The target, a LuxR C-terminal-related transcriptional regulator from an unclassified Streptomyces (possibly just one domain of it): MTEQRCCEFCGAPTRPGPALAEAVANVHKALGEAQDALEAQEQLIQDLRAAAKPPLSEEGLAARAALDLLTARERQILVLISQGNSNRRVAKALGISEKTVKNHLSAVFTKAGVSDRTQAVVLGIRGGIVSLG

The starting binder, a 119-residue nanobody: QVQLQESGGGLVQAGGSLRLSCAASGITFSNAALAWYRQTPGKQRERIAIISSDGDTNYVDSVKGRFTISRDDAKNTMYLQMNSLIPEDTAVYYCNLYKFEGIRLLNFWGRGTQVTVSS

This is the structural model for those sequences.
Amino acid sequence: MTEQRCCEFCGAPTRPGPALAEAVANVHKALGEAQDALEAQEQLIQDLRAAAKPPLSEEGLAARAALDLLTARERQILVLISQGNSNRRVAKALGISEKTVKNHLSAVFTKAGVSDRTQAVVLGIRGGIVSLG
Amino acid sequence: QVQLQESGGGLVQAGGSLRLSCAASGITFSNAALAWYRQTPGKQRERIAIISSDGDTNYVDSVKGRFTISRDDAKNTMYLQMNSLIPEDTAVYYCNLYKFEGIRLLNFWGRGTQVTVSS
Repeated sequence: MTEQRCCEFCGAPTRPGPALAEAVANVHKALGEAQDALEAQEQLIQDLRAAAKPPLSEEGLAARAALDLLTARERQILVLISQGNSNRRVAKALGISEKTVKNHLSAVFTKAGVSDRTQAVVLGIRGGIVSLG
Repeated sequence: QVQLQESGGGLVQAGGSLRLSCAASGITFSNAALAWYRQTPGKQRERIAIISSDGDTNYVDSVKGRFTISRDDAKNTMYLQMNSLIPEDTAVYYCNLYKFEGIRLLNFWGRGTQVTVSS
């Protein structure tokens, strides 16, 4: 064998250079983190459905009331991200820019007292805006 | 042990003012959202004012311009200034604190204080 093994599909070397290897590793890390977040979200949804609790629990009432601070557009965006849509998909579905979606999400975070997307989705589920009624 | 305690309720004539306080122990306000609710018999609690951890506020329309929520995180106390009171403001007023720890929602309520507005 006189050459390194190459990818059958493109003919590129099977071991990329240091910069490309780092970029590939960063993508794998990001995909793993996204997968972990999705799995946590799915498990939380399943747990809430299995509990089958009354919609007016004190925790649910407080979560619902925090969500009542949101504008109709902000609630709409929260529902869409809770369904697993990226900011790009939400922007496309609503006919607005991704920047506008990000601005609405920032407002959701501030108003609802949450620090990230996962907490916002949890709040939406507990407050009954997503699947729990 | 976390406790929220309201004070400042009572009887007041229409057009008058009251200031409610909510003091917390066993938990700090840092990174917490704070709210005032009210409830009349037979009805669901209504959130009337909320203040975020960075000081943004929001009010329901029925109290906008008359009520002001504020927080003093150094004193671990939240306030509701109620001006131009009307008989429809008669209710039990509750303070509420919620904050996230990770994905867990921590949620606490006070015992409530009665506000009665006579015509």

The site on the target was mostly helical. One stretch ran from Glu58 to Leu69, with Ala62, Ala65 and Ala66 in its middle. The rest comprised Thr110 and Lys111, a short loop carrying Val114, and a helix presenting Gln119, Val122, Leu123 and Arg126. The nanobody met the first stretch with framework residues, Ile50 of CDR2 and part of CDR3. Its CDR2 also reached the target's Thr110, and its CDR3 extended over the loop and the following helix.

Numbering is sequential along each chain and follows no antibody scheme. All structures and outcomes here were computed, and none was checked by experiment. In each round, a script made one mutation in the current lead, meaning the best nanobody up to that point.

In round 1, D56I was worth a look, because it improved predicted binding. In CDR2, Asp56 had rested against the target's Thr110, whereas isoleucine lay against neighbouring Lys111, whose long hydrocarbon stem can suit a nonpolar partner. Elsewhere, binder Tyr37 gained a hydrogen bond to the backbone of target Leu61, binder Arg45 formed a salt bridge with target Glu58, and binder Ile50 reached target Ala66. The benefit may therefore have come partly from the whole nanobody settling differently. D56I was carried forward.

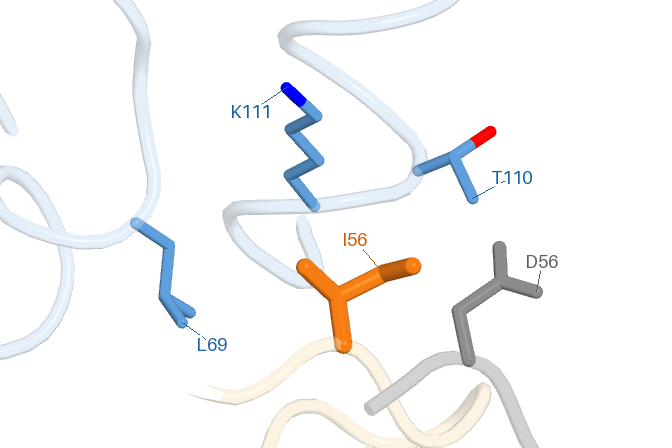
D56I, with the old side chain in gray, the new one in orange, and target residues Leu69, Thr110 and Lys111 in blue. Throughout, dashed lines are the polar contacts of just the one model drawn; some don't hold up in repeat predictions, and the text doesn't count them.

Introducing L105H in round 2 left predicted binding about where it was. This CDR3 position traded a contact with the target's Glu59 for packing and a hydrogen bond with its Arg126. The binder's Ser52 and Asn58 picked up target Leu69 and Asp68 respectively, while its Ile50 lost target Ala66. Gains and losses apparently cancelled, and the lead kept Leu105.

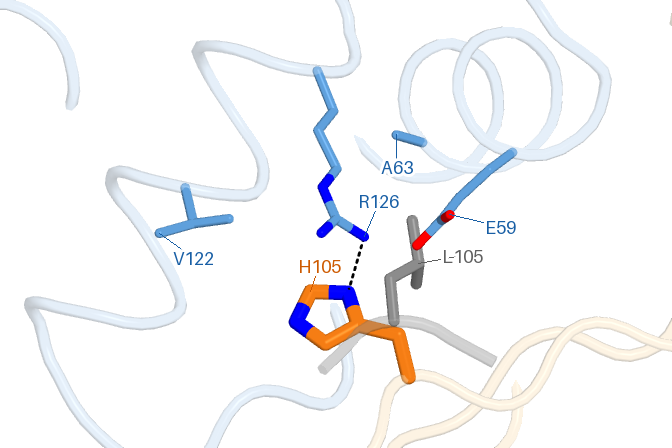
L105H beside target residues Glu59, Ala63, Val122 and Arg126.

F100V, applied to the current lead in round 3, yielded a far looser binder in the prediction. Phe100, in CDR3, had spanned the target's Val114, Gln119, Val122 and Leu123, a largely nonpolar patch between loop and helix. With valine, the nanobody could not be placed reliably on the target. The short side chain probably could not cover what the ring had covered, and the mutation was dropped.

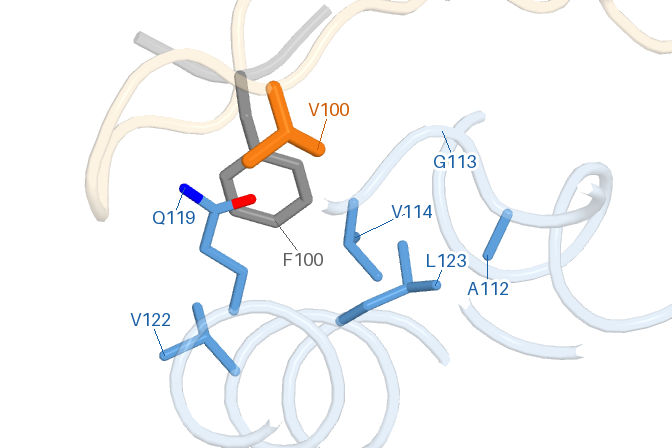
F100V with the target's Ala112 to Val114, Gln119, Val122 and Leu123.

When I50T was introduced in round 4, modelled binding weakened sharply. The binder's Ile50 had sat against Ala65, Ala66 and Leu69 on the target helix, and the threonine variant gave no trustworthy complex. Threonine keeps the branched shape but is shorter and carries a hydroxyl, which would presumably find no partner among those nonpolar side chains. Ile50 stayed.

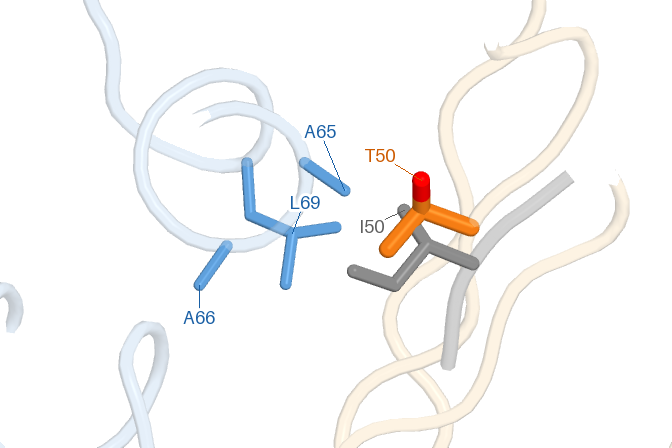
I50T next to target residues Ala65, Ala66 and Leu69.

For round 5, the model estimated that N96G did not appreciably change binding. Asn96, at the base of CDR3, had only grazed the target's Ala62, and glycine made no consistent contact. There seemed to be little at the interface to lose, and the lead was unchanged.

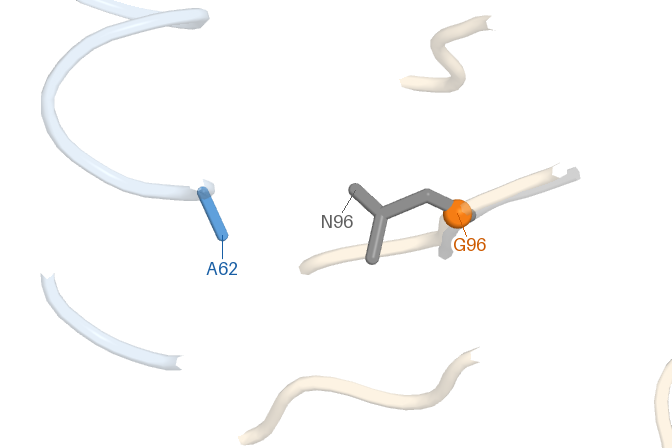
N96G near the target's Ala62.

Round 6 brought D54F, and the computed verdict was an equivalent binder. Aspartate and phenylalanine at this CDR2 position both leaned on the target's Thr110, so the larger ring found no additional partner. Binder Asn58 gained a contact with target Asp68, while the salt bridge from binder Arg45 to target Glu58 disappeared. The lead retained Asp54.

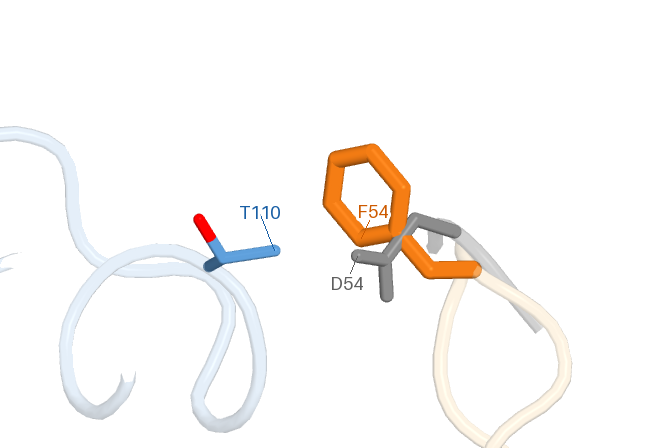
D54F alongside the target's Thr110.

Y98L, in round 7, merited a look because it strengthened predicted binding. In the current lead, Tyr98 of CDR3 had touched the target's Ala62, Ala66 and Leu123. Leucine kept only Ala62, and binder Asn58 came into contact with target Asp68. The contacts alone did not explain the gain, though a smaller, fully nonpolar side chain may have fitted more comfortably against the alanine-rich helix. Y98L joined D56I in the lead.

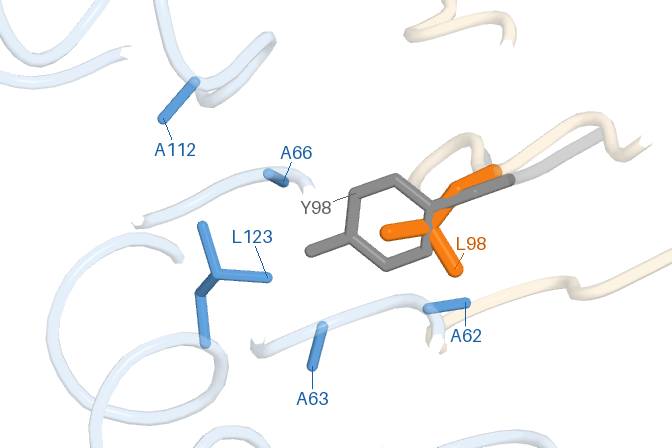
Y98L among target residues Ala62, Ala63, Ala66, Ala112 and Leu123.

Introducing S52N in round 8 raised predicted binding. Ser52 in CDR2 had simply rested against the target's Lys111. Asparagine touched target Leu69 and hydrogen-bonded to the backbone of target Thr110 and Lys111, its amide plausibly reaching groups that were too distant for serine. That seemed to outweigh losing the contact between binder Asn58 and target Asp68, and the hydrogen bond from binder Asn107 to the backbone of target Glu58. The lead now carried S52N, D56I and Y98L.

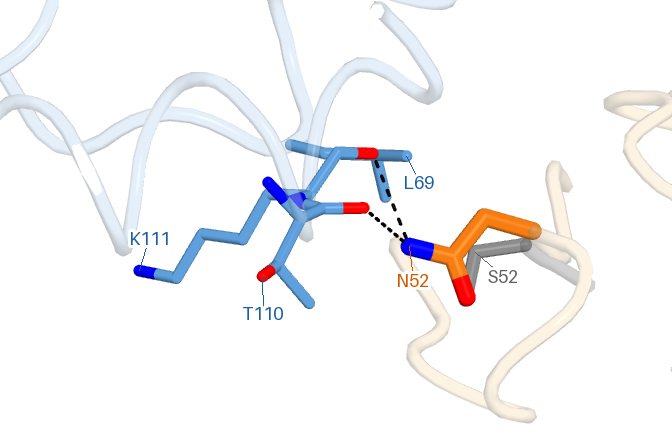
S52N, with the old binder laid onto the new pose, beside target residues Leu69, Thr110 and Lys111.

N52Y, applied in round 9, gave a much looser predicted binder. Where asparagine had bonded to the target backbone at Thr110 and Lys111, tyrosine left the nanobody without a dependable placement. Its ring was probably too bulky for the space and would have held its hydroxyl too far out to replace those bonds. Asn52 was kept.

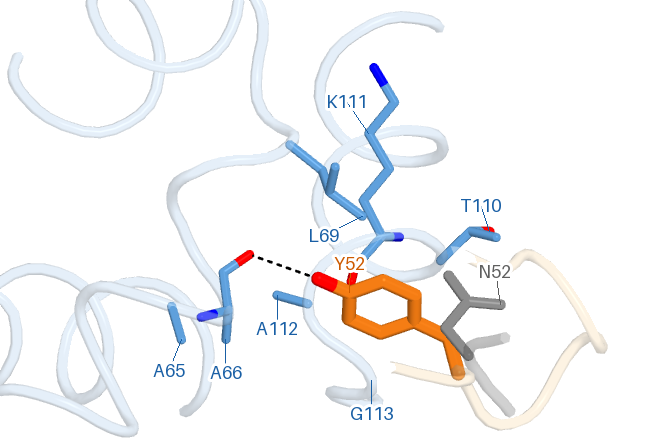
N52Y with the target's Ala65, Ala66, Leu69 and Thr110 to Gly113.

When L98V went into the current lead in round 10, predicted binding fell steeply. Valine contacted the target's Ala62 just as leucine had, so the contacts offered no explanation. Since leucine had also beaten the larger tyrosine, the position may have needed an intermediate reach, or tolerated branching next to the backbone poorly. Leu98 remained.

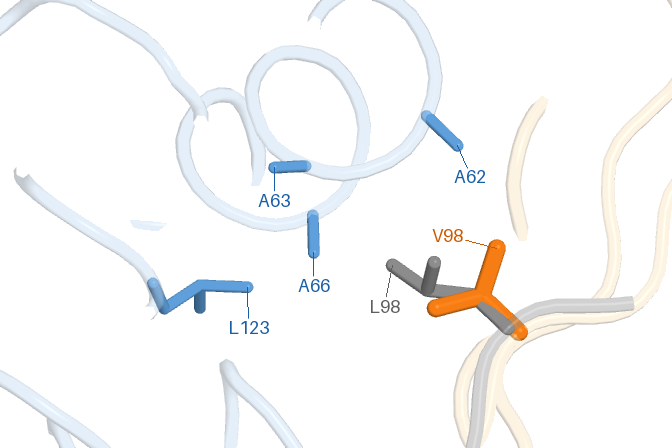
L98V beside target residues Ala62, Ala63, Ala66 and Leu123.

In round 11, the model estimated that N52T greatly diminished binding. No convincing complex emerged to compare with asparagine's hold on the target's Leu69, Thr110 and Lys111. Being small and polar was evidently not enough. Threonine lacks the amide's reach, and because serine had been workable here, its extra methyl group may also have interfered. The mutation was discarded.

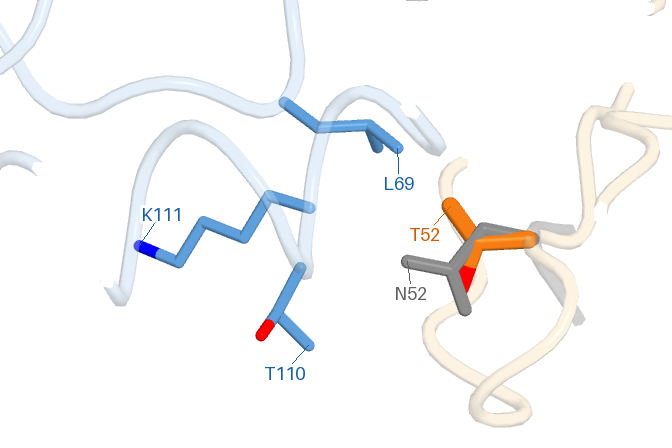
N52T near target residues Leu69, Thr110 and Lys111.

Round 12 tested F100S, and the predicted verdict was a badly impaired binder. Serine only brushed the target's Gly113, Val114 and Gln119, and no longer reached Val122 or Leu123. Binder Gln44 also lost target Leu61. Binder Asn52 gained packing against target Lys111, and binder Asn107 regained its bond to the backbone of target Glu58, but these apparently could not make up for the uncovered nonpolar patch. Phe100 stayed.

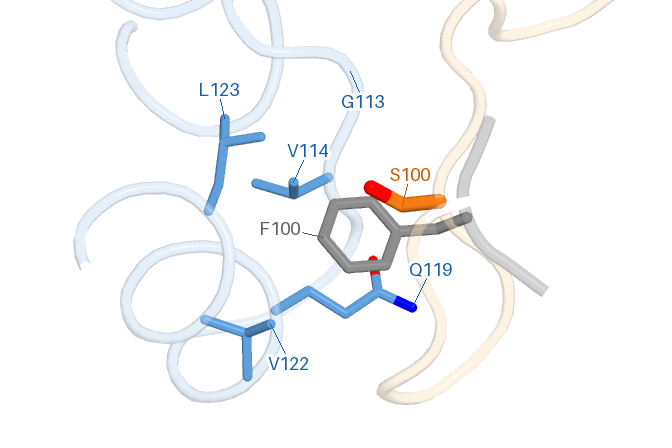
F100S with target residues Gly113, Val114, Gln119, Val122 and Leu123.

F100H, in round 13, was worth a look because it severely impaired modelled binding. Histidine preserved phenylalanine's contacts with the target's Val114 and Gln119 but gave up Val122 and Leu123. A smaller, more polar ring was thus a poor substitute. Together with valine and serine, it suggested that this position needed both size and hydrophobicity, and the lead again kept phenylalanine.

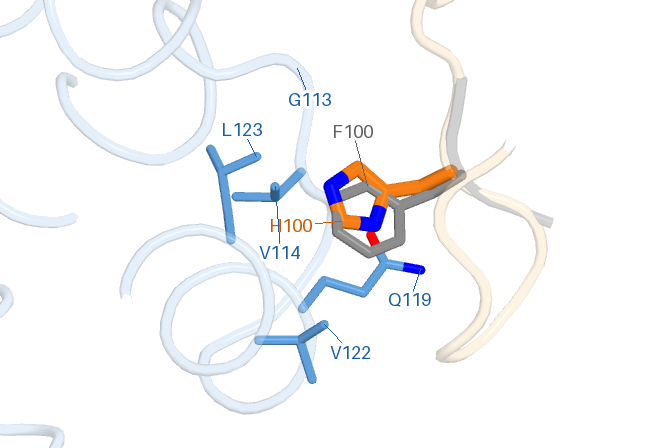
F100H among the target's Gly113, Val114, Gln119, Val122 and Leu123.

Introducing N107D in round 14 left predicted binding essentially intact. Asn107 in CDR3 had lain against the target's Glu59, while aspartate only skimmed its Ala62. The binder's Gln44 and Trp109 lost target Leu61 and Glu58 respectively. Repulsion from the target's glutamates could account for the shift, but these contacts seemed to matter little. N107D was not adopted.

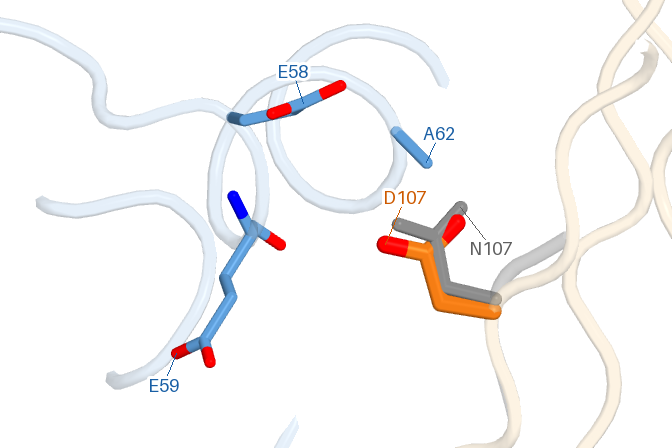
N107D next to target residues Glu58, Glu59 and Ala62.

N58Y, applied to the current lead in round 15, yielded a far weaker binder in the model. By then the binder's Asn58, in CDR2, was hydrogen-bonded to the backbone of target Asp68. Tyrosine replaced that bond with a glancing contact on target Leu69, and binder Gln44 lost target Leu61. The missing bond, the added bulk or both could have been responsible. Asn58 was retained.

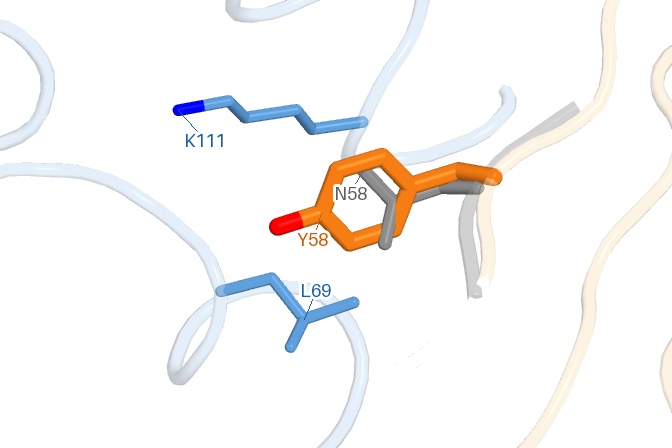
N58Y, with the old binder laid onto the new pose, near target residues Leu69 and Lys111.

When D54S was introduced in round 16, computed binding stayed about the same. Both side chains made only marginal contact with the target's Thr110, in keeping with this position's earlier tolerance of phenylalanine. Binder Asn58 lost its bond to the backbone of target Asp68 at no evident cost, which hinted that bulk had been the larger problem with N58Y. The lead did not change.

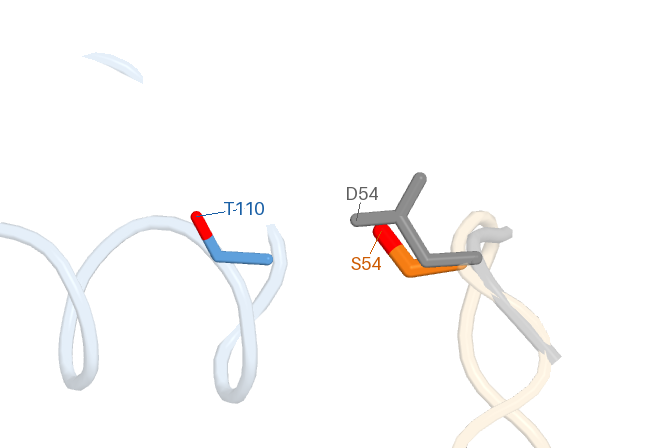
D54S beside the target's Thr110.

For round 17, the model estimated that T57N made no real difference to binding. Threonine and asparagine at this CDR2 position each lay just within reach of the target's Leu69. Exchanging small polar residues at the rim presumably altered little, and Thr57 stayed.

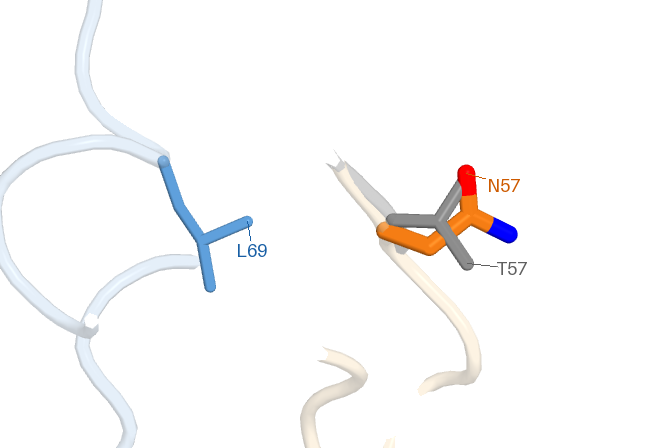
T57N near the target's Leu69.

Round 18 brought I50L, and the computed verdict was an impaired binder, though less drastically so than with I50T. Leucine held the target's Ala65 and Leu69 but lost Ala66, and binder Asn58 lost its bond to the backbone of target Asp68. Leucine and isoleucine have the same size and similar hydrophobicity, so the position of the branch probably decided the fit. The lead kept Ile50.

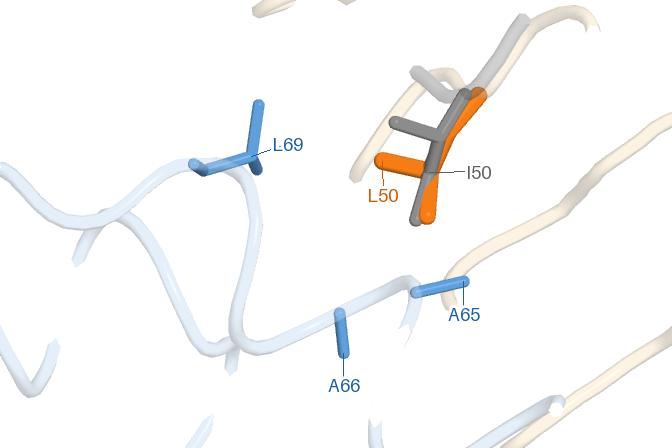
I50L against target residues Ala65, Ala66 and Leu69.

The best design overall was the lead from round 8, carrying S52N, D56I and Y98L. Its predicted binding was far better than that of the starting nanobody, with moderate confidence in the modelled interface.

Its sequence: QVQLQESGGGLVQAGGSLRLSCAASGITFSNAALAWYRQTPGKQRERIAIINSDGITNYVDSVKGRFTISRDDAKNTMYLQMNSLIPEDTAVYYCNLLKFEGIRLLNFWGRGTQVTVSS

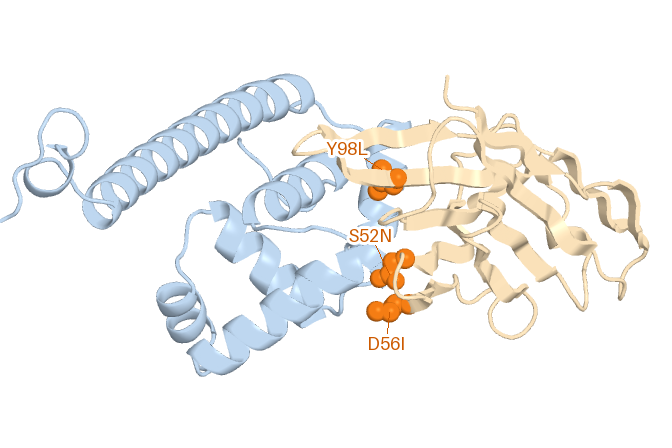
The whole final complex, with the target in pale blue, the binder in pale orange and the side chains that differ from the start as orange spheres.

Against this target, the predictions favored closely fitted nonpolar side chains at three binder positions. Phe100 supplied a large hydrophobic ring for the target's Val114, Gln119, Val122 and Leu123. Ile50 matched its Ala65, Ala66 and Leu69, and medium-sized Leu98 suited its Ala62. Beside these, the predictions favored asparagine at binder position 52, bonding to the target backbone at Thr110 and Lys111. They also preferred isoleucine to aspartate at binder position 56, perhaps indirectly, since it was not among the final design's main contacts. The framework's Arg45 and Arg47 formed salt bridges with target Glu58 and Asp68, although neither arginine was tested by mutation.

Binder positions 54, 57, 96, 105 and 107 accepted the substitutions tried without predicted benefit. The changes to avoid, going by the predictions, were smaller or more polar residues at 100, a polar or differently branched residue at 50, valine or a return to tyrosine at 98, threonine at 52, and a bulky ring such as tyrosine at 52 or 58.